The target was the bacterial TPR repeat-containing protein YrrB.

Target sequence: MESFEELVSRGEEALAQGAWHRAEECFRDAVALRPTSAHAHSRLGVALARQGRYEEALASFREALQLDPLYAPAYCNIGTVHGERGELEEAVRAYRKALELDPDYAVAHQNLAAVYKRLGRYEEFVRHMKRATRLAARGPRVAGRPGCLVTLLAAGAFLWWGR

Starting antibody Fv, with each chain numbered sequentially: VH: QVQLVQSGAEVKKPGASVKVSCKASGYTFTKYRMVWVRQAPGQGLEWMGDLYPVDGKTFYSENFKGRVTMTRDTSTSTVYMELSSLRSEDTAVYYCARVAKPYPGLQHWGQGTLVTVSS VL: DIQMTQSPSSLSASVGDRVTITCQASQDIFDLLSWYQQKPGKAPKLLIYYAASLEDGVPSRFSGSGSGQDYTLTISSLQPEDFATYYCLQGLGFPTTFGQGTKLEIK

Predicted starting complex, target first:
């Protein structure tokens, strides 16, 4: 029987490899072993969101918030799901909460900037883009903080466009 | 079937302590957060605190200023709430409740324990 | 602390009426809101969780809506057994907080 830590580690490897369904399986097993882990619920949500299963992903992120209301990655991921669904004001509120909890959360700044640009709120876009850039310049530890999906508004969807 | 069965009514004098028990059955005790809520006569519901049975972690309302202690015994699937330095204002029905599995709603409630504090 | 303000504090309505009760949170609670019904001498009963999800066994005349700071419980066609006091509860962070309650009286 794999430990909780081993299951989470395998799930992260699966996410890094784009094996979304395998990642989901690992994180469901982790939740079964430790159902009070906000981290495991949030990571399950990420695997579901990568599959486009947004309502299930939101439910997982909200369970993470039930267990730990100060868990910034859950707010950030809720923002990303809302952003992907075109629910831009909801995305802003979620990303802002993530940044209230962790002001140096580079992915949250990057994602929030993309949402502000979509809303035509250009001053806010520039402010958060500058902050994200500054955090990236500080090094991988700050810039590479795990736990939140980069919004397709900022990166992913446009990468497929040039094929 | 989920059940939360609380200990019986208590009559206490000011300055005393009371310890109310809540025995859980019909589910995996450690998987769900437990909550204590009280209701003074004719008043609304007041949150007292949460307890995570898996590791005993607690969060208390500031309104009780360190007078409340919540514990659990995983071998008997029982949570306890102890309120010390009782005042007449502590006269209330005390409820335990279990948080819903898929979302933090109070899905299952104990029957309530009346604690009367009288001089 | 997150303050929950319920409106109205009490109301009277007739069988068959549509009834609306609101809760306003002092900050965004991200749909972590639940609604409870309490009859005299009884423990509260969960009606709605996640702001809008109906608890199993609760009649479909009950519904929840809202987001952010503003949430609503609606009873679409009031029945005699709906005489009760209703509470909202926010589940974001500690302390968790109830609204002060809404007493619904049936004419």
């Amino acid at each position: 029987m794999e430990s909780f830590e081993e299951l989470v580690s395998r799930g992260e490897e699966a996410l890094a490899q784009g094996a979304w369904h395998r990642a989901e399986e690992c994180f469901r097993d982790a939740v079964a072993l430790r159902p009070t882990s906000a981290h495991a619920h949030s990571r399950l949500g990420v695997a579901l969101a990568r599959q486009g299963r947004y309502e299930e992903a939101l439910a997982s992120f909200r369970e993470a918030l039930q267990l730990d209301p100060l868990y910034a990655p859950a707010y950030c991921n809720i923002g990303t799901v809302h952003g992907e669904r075109g629910e831009l004001e909801e995305a802003v509120r979620a990303y802002r909460k993530a940044l209230e909890l962790d002001p140096d959360y580079a992915v949250a700044h990057q994602n929030l900037a993309a949402v502000y640009k979509r809303l035509g709120r250009y001053e806010e876009f520039v402010r958060h883009m500058k902050r994200a850039t500054r955090l990236a310049a500080r090094g991988p530890r700050v810039a590479g903080r795990p736990g939140c999906l980069v919004t397709l508004l900022a990166a992913g969807a446009f990468l497929w466009w040039g094929r | 079937q989920v059940q939360l069965v609380q200990s019986g009514a208590e009559v206490k004098k000011p300055g005393a302590s009371v310890k109310v028990s809540c025995k859980a059955s019909g589910y995996t005790f450690t998987k769900y957060r437990m909550v204590w809520v009280r209701q003074a006569p004719g008043q609304g519901l007041e949150w007292m605190g949460d307890l995570y049975p898996v590791d005993g972690k607690t969060f208390y309302s500031e309104n009780f200023k360190g007078r409340v202690t919540m514990t659990r015994d995983t071998s008997t699937s029982t949570v306890y709430m102890e309120l010390s330095s009782l005042r007449s204002e502590d006269t209330a029905v005390y409820y335990c409740a279990r948080v819903a599995k898929p979302y933090p709603g109070l899905q299952h409630w104990g029957q309530g324990t009346l604690v009367t504090v009288s001089s | 602390d997150i303050q929950m303000t319920q409106s109205p504090s009490s109301l009277s309505a007739s069988v068959g009426d549509r009834v609306t009760i609101t809760c306003q949170a002092s900050q965004d609670i991200f749909d972590l809101l639940s609604w409870y019904q309490q009859k005299p001498g009884k423990a509260p009963k969960l009606l709605i969780y996640y702001a809008a999800s109906l608890e199993d066994g609760v009649p479909s005349r009950f519904s929840g809506s809202g987001s952010g700071q503003d949430y609503t419980l609606t009873i679409s066609s009031l029945q005699p057994e709906d005489f009760a006091t209703y509470y909202c509860l926010q589940g974001l962070g500690f302390p968790t907080t109830f609204g002060q309650g809404t007493k619904l009286e049936i004419k």

All structures and binding effects here are predictions from computer-built interfaces, not measurements.

Heavy-chain Y52R was predicted to diminish binding sharply relative to the starting design. Tyr52, in CDR-H2, had rested against the target's Leu67, but with arginine the complex could not be modelled reliably. A flexible, charged side chain was probably a poor substitute for a ring beside leucine.

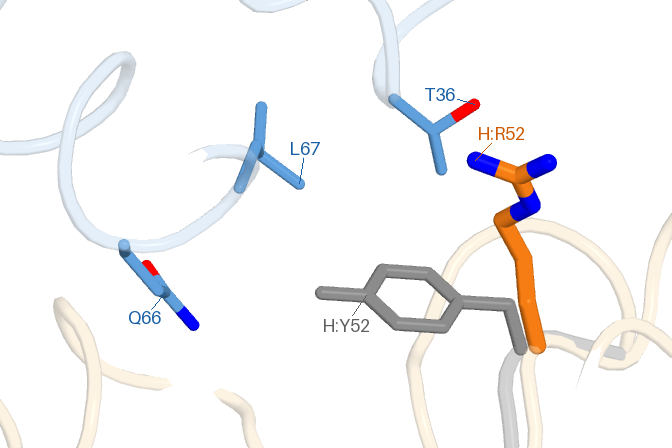
Heavy-chain Y52R is overlaid on the earlier pose near target Thr36, Gln66 and Leu67, with the old side chain gray, the new one orange and target residues blue. Only one of the repeated predictions is pictured each time, with dashes for its possible hydrogen bonds; the text counts only contacts that most of the models share.

Combining heavy-chain K31Y/V54Y with light-chain F30Y also greatly diminished predicted binding. Neither heavy-chain residue had made a lasting contact, whereas light-chain Phe30 in CDR-L1 had lain against target Tyr75, Arg93, Ala94 and Lys97. No dependable pose emerged, and the loss could not be assigned to any one substitution.

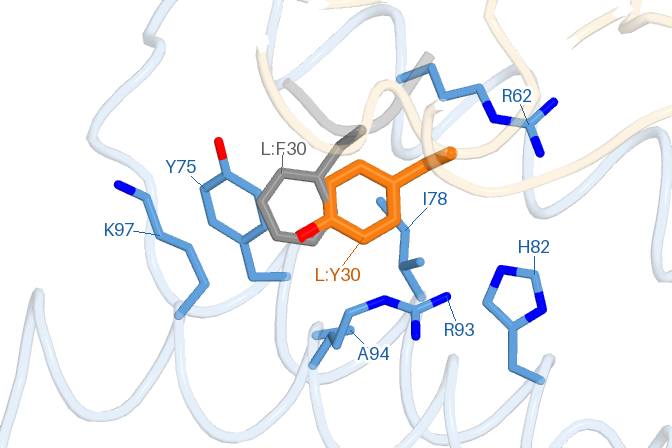
Light-chain F30Y is shown with target Arg62, Tyr75, Ile78, His82, Arg93, Ala94 and Lys97.

Heavy-chain A100G was predicted to boost binding greatly, and this variant became the current lead. Contacts did not explain the gain, since this CDR-H3 position had no consistent target partner before or after. Glycine permits backbone angles that alanine disfavors, so it may have let the loop settle better.

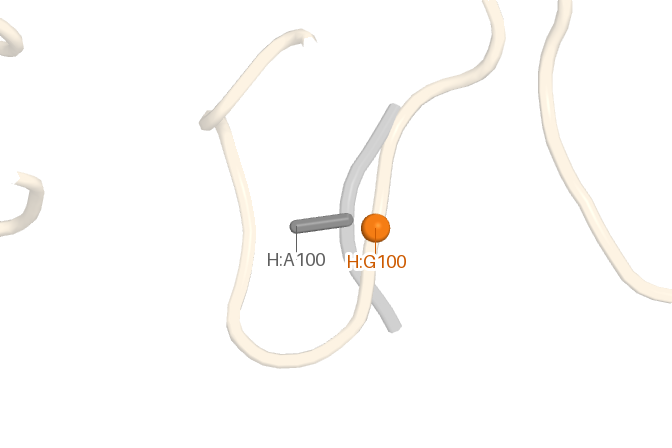
Heavy-chain A100G is shown with the old binder overlaid on the new pose and no target residue close enough to draw.

Adding light-chain F30W boosted predicted binding and was carried forward. In the Gly100 design, Phe30 had touched target Tyr75, Ala94 and Lys97; tryptophan kept these and reached Arg93 too, while light-chain Leu32 picked up target Leu65. The broader indole likely covered more of this patch, where the long stems of arginine and lysine offer nonpolar surface.

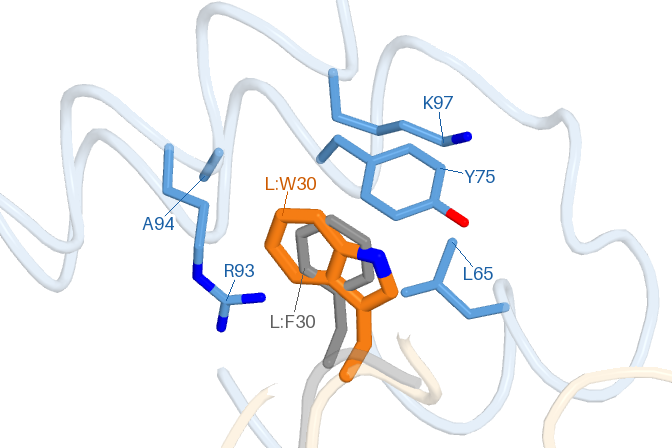
Light-chain F30W is shown with target Leu65, Tyr75, Arg93, Ala94 and Lys97.

Heavy-chain K101I together with light-chain L92Y/F94Y was predicted to diminish binding severely. Heavy-chain position 101 still found no steady partner, and light-chain position 94 still only grazed target Gln66. In CDR-L3, Tyr92 kept leucine's contact with target Pro69 but exchanged Leu65 for packing and a hydrogen bond with Tyr75. Meanwhile, light-chain Leu32 lost target Leu65 and Gln66, and light-chain Gly93 lost its backbone hydrogen bond to Gln66. The bulkier Tyr92 may have disturbed its neighbors, though it was not tested alone.

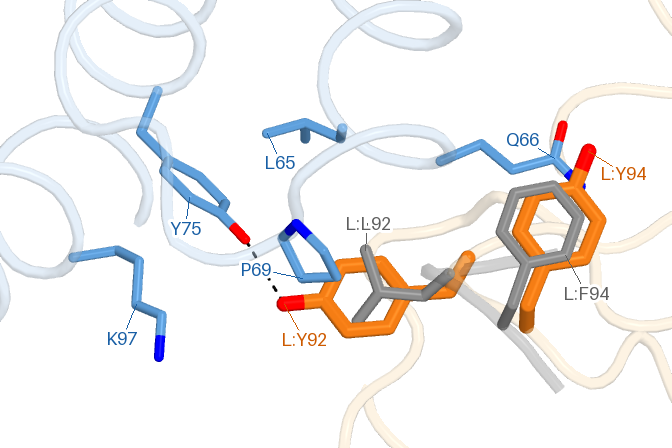
Light-chain L92Y/F94Y is shown with target Leu65, Gln66, Pro69, Tyr75 and Lys97.

Predicted binding was much diminished by light-chain Y50K. Tyr50 in CDR-L2 had packed against target Ala59 and Arg62 and hydrogen-bonded to the Ala59 backbone. The lysine variant had no trustworthy placement, plausibly because it removed the ring and brought a positive charge near Arg62.

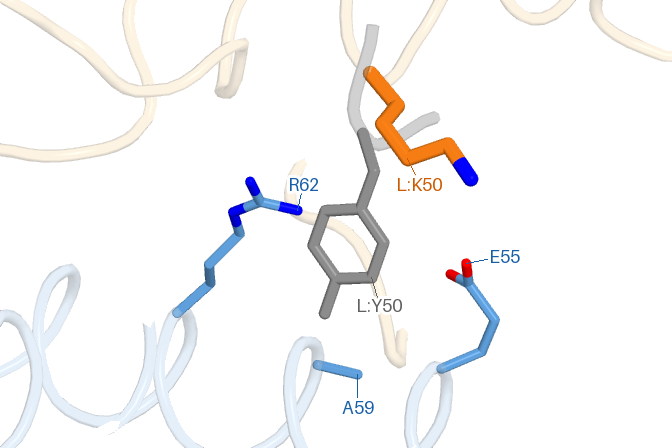
Light-chain Y50K is shown with target Glu55, Ala59 and Arg62.

Light-chain W30D/L32F/G93N was likewise predicted to diminish binding heavily, and left the pose uncertain. It altered the Trp30 patch, Leu32's packing on target Arg62, Leu65 and Gln66, and the glycine bonded to the Gln66 backbone. Aspartate might seem suited to the target's Arg93 and Lys97, but it offers little of tryptophan's surface. Any of these substitutions could have contributed.

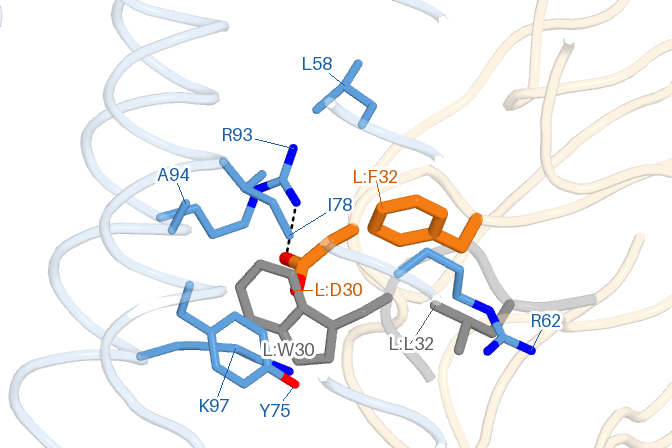
Light-chain W30D/L32F is shown with target Leu58, Arg62, Tyr75, Ile78, Arg93, Ala94 and Lys97.

Heavy-chain P102T diminished predicted binding compared with the current lead. Pro102 in CDR-H3 had sat against target Ala59, which threonine only brushed, and light-chain Leu32 came away from target Leu65 and Gln66. Proline's rigid ring probably both supplied a nonpolar contact and held the loop in shape.

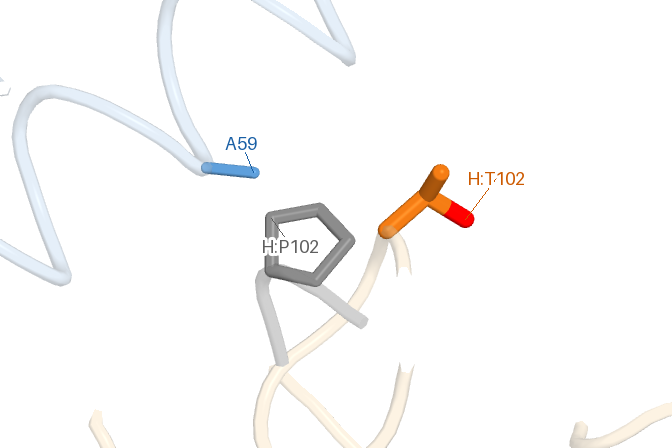
Heavy-chain P102T is shown with target Ala59.

With heavy-chain F59L, binding was expected to diminish steeply. Phe59 in CDR-H2 had leaned on Thr36 in a target loop, and the leucine variant could not be positioned with confidence. Hydrophobicity alone was apparently insufficient, suggesting that the ring's reach or flat face mattered.

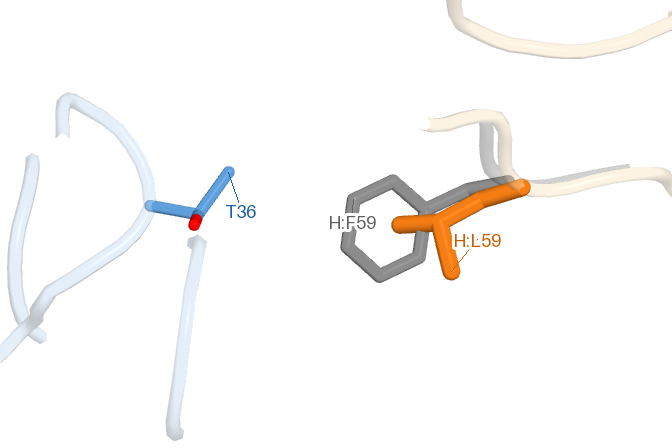
Heavy-chain F59L is overlaid on the earlier pose beside target Thr36.

Light-chain G91E was predicted to diminish binding drastically. The backbone of Gly91 in CDR-L3 had hydrogen-bonded to target Gln66, whereas glutamate held no stable contact. The antibody shifted, and light-chain Leu32 lost target Leu65 and Gln66. There was probably too little room for this charged side chain.

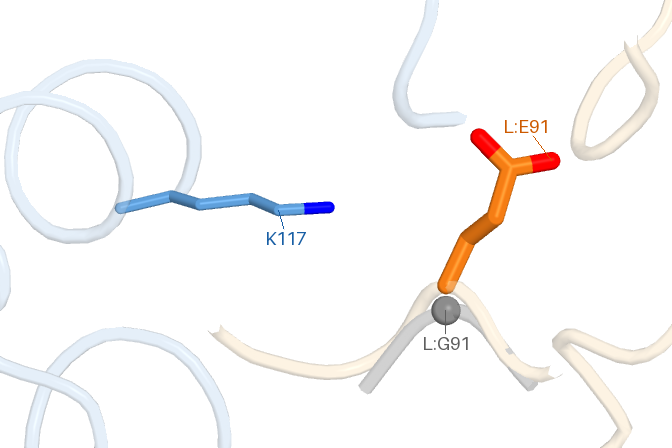
Light-chain G91E is shown near target Lys117, with the old binder overlaid on the new pose.

Heavy-chain Y52M greatly diminished predicted binding as well. In the current lead, Tyr52 lay against target Pro35 and Thr36, but methionine retained only Thr36. The pose moved, separating heavy-chain Lys57 from target Thr36 and light-chain Leu32 from target Gln66. Together with the arginine result, this suggested a preference for a rigid ring over a flexible chain.

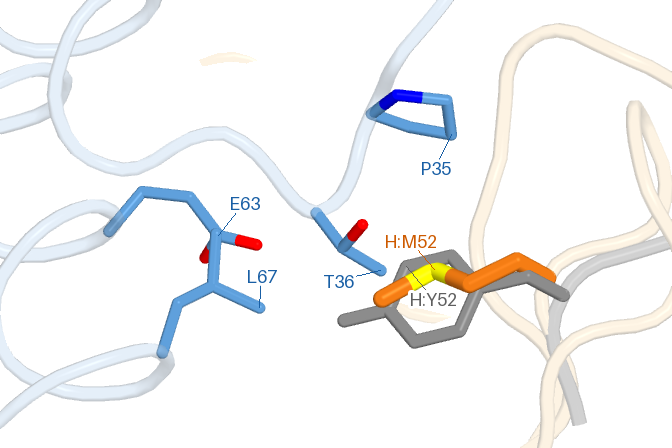
Heavy-chain Y52M is shown with target Pro35, Thr36, Glu63 and Leu67.

Light-chain G93H was predicted to diminish binding by a wide margin, with no reliable pose. Gly93 had formed a backbone-to-backbone hydrogen bond with target Gln66. That close approach may depend on glycine's size or flexibility, which would also fit the earlier variant containing asparagine here.

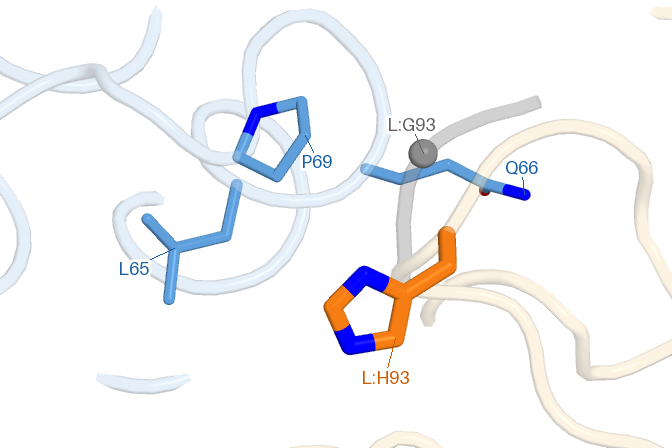
Light-chain G93H is overlaid on the earlier pose near target Leu65, Gln66 and Pro69.

Heavy-chain K101I with light-chain F94Y/T96R was predicted to boost binding and became the current lead. Heavy-chain Ile101 now packed against target Pro35, a nonpolar pairing the lysine had not made. Light-chain Arg96 in CDR-L3 hydrogen-bonded to the backbone of target Gln66, which the shorter threonine had merely skimmed, while Tyr94 remained marginal. Heavy-chain Pro102 gained target Glu63, although light-chain Tyr50 lost its bond to the Ala59 backbone. The same K101I and F94Y had fared badly alongside L92Y, so keeping Leu92, adding Arg96, or both presumably made the difference.

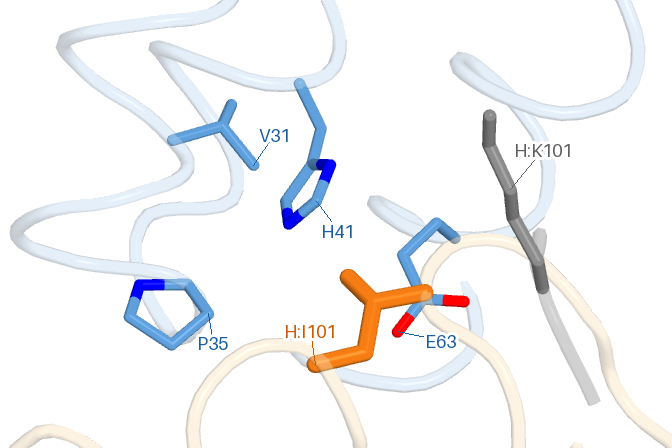
Heavy-chain K101I is shown with target Val31, Pro35, His41 and Glu63, with the old binder overlaid on the new pose.

Light-chain W30Y strongly diminished predicted binding. Tyrosine kept target Tyr75 and Lys97 and made a backbone hydrogen bond to Arg62, but gave up Arg93 and Ala94. Heavy-chain Tyr52 gained target Leu67 and light-chain Gly91 bonded to Gln66, while heavy-chain Pro102 lost Glu63 and light-chain Gly93 lost its Gln66 bond. The smaller, hydroxyl-bearing ring seemed to fit this patch poorly, consistent with the earlier variant containing F30Y.

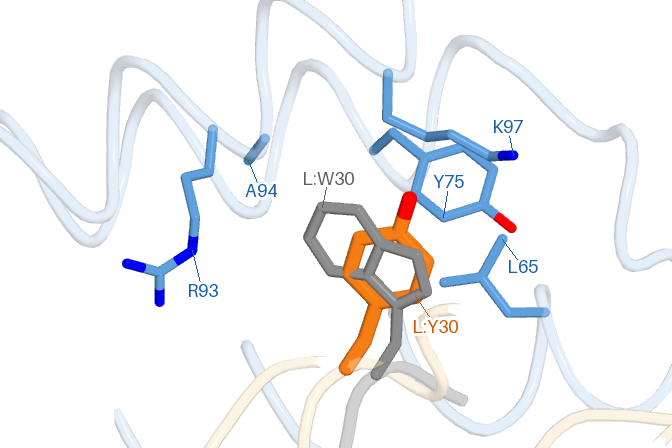
Light-chain W30Y is shown with target Leu65, Tyr75, Arg93, Ala94 and Lys97.

The best design overall carried heavy-chain A100G/K101I and light-chain F30W/F94Y/T96R. Its interface was modelled confidently, and it was predicted to bind far better than the start.

Final sequence: VH: QVQLVQSGAEVKKPGASVKVSCKASGYTFTKYRMVWVRQAPGQGLEWMGDLYPVDGKTFYSENFKGRVTMTRDTSTSTVYMELSSLRSEDTAVYYCARVGIPYPGLQHWGQGTLVTVSS VL: DIQMTQSPSSLSASVGDRVTITCQASQDIWDLLSWYQQKPGKAPKLLIYYAASLEDGVPSRFSGSGSGQDYTLTISSLQPEDFATYYCLQGLGYPRTFGQGTKLEIK

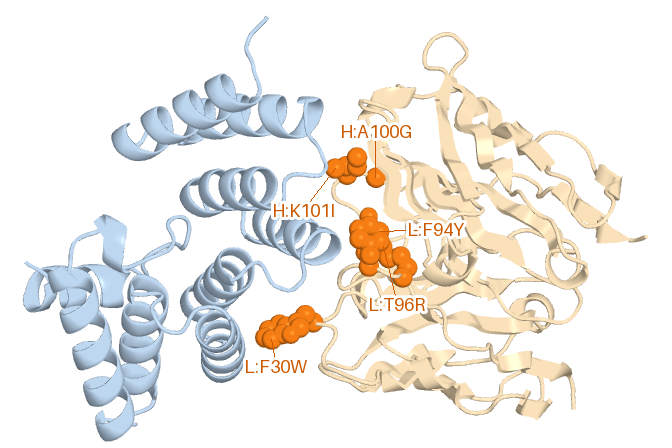
The final complex shows the target in pale blue, the binder in pale orange and side chains differing from the start as orange spheres.

For YrrB, the predictions favored light-chain tryptophan at 30 against target Tyr75, Arg93, Ala94 and Lys97, and tyrosine at 50 against Ala59 and Arg62. Around target Leu65 and Gln66, they favored light-chain glycines at 91 and 93, with the leucines at 32 and 92 retained and Arg96, introduced in combination, reaching the target backbone.

On the heavy chain, they favored aromatic Tyr52 and Phe59 at the target's Pro35–Thr36 loop, and a CDR-H3 with Gly100 and Pro102, with Ile101 accommodated against Pro35. The final model also had salt bridges, never tested by substitution, from light-chain Asp28 to target Arg93, light-chain Asp31 to Arg62, and heavy-chain Arg33 to Glu63. The predictions argued against replacing the contacting rings with smaller or flexible side chains, and against adding bulk at light-chain positions 91 to 93.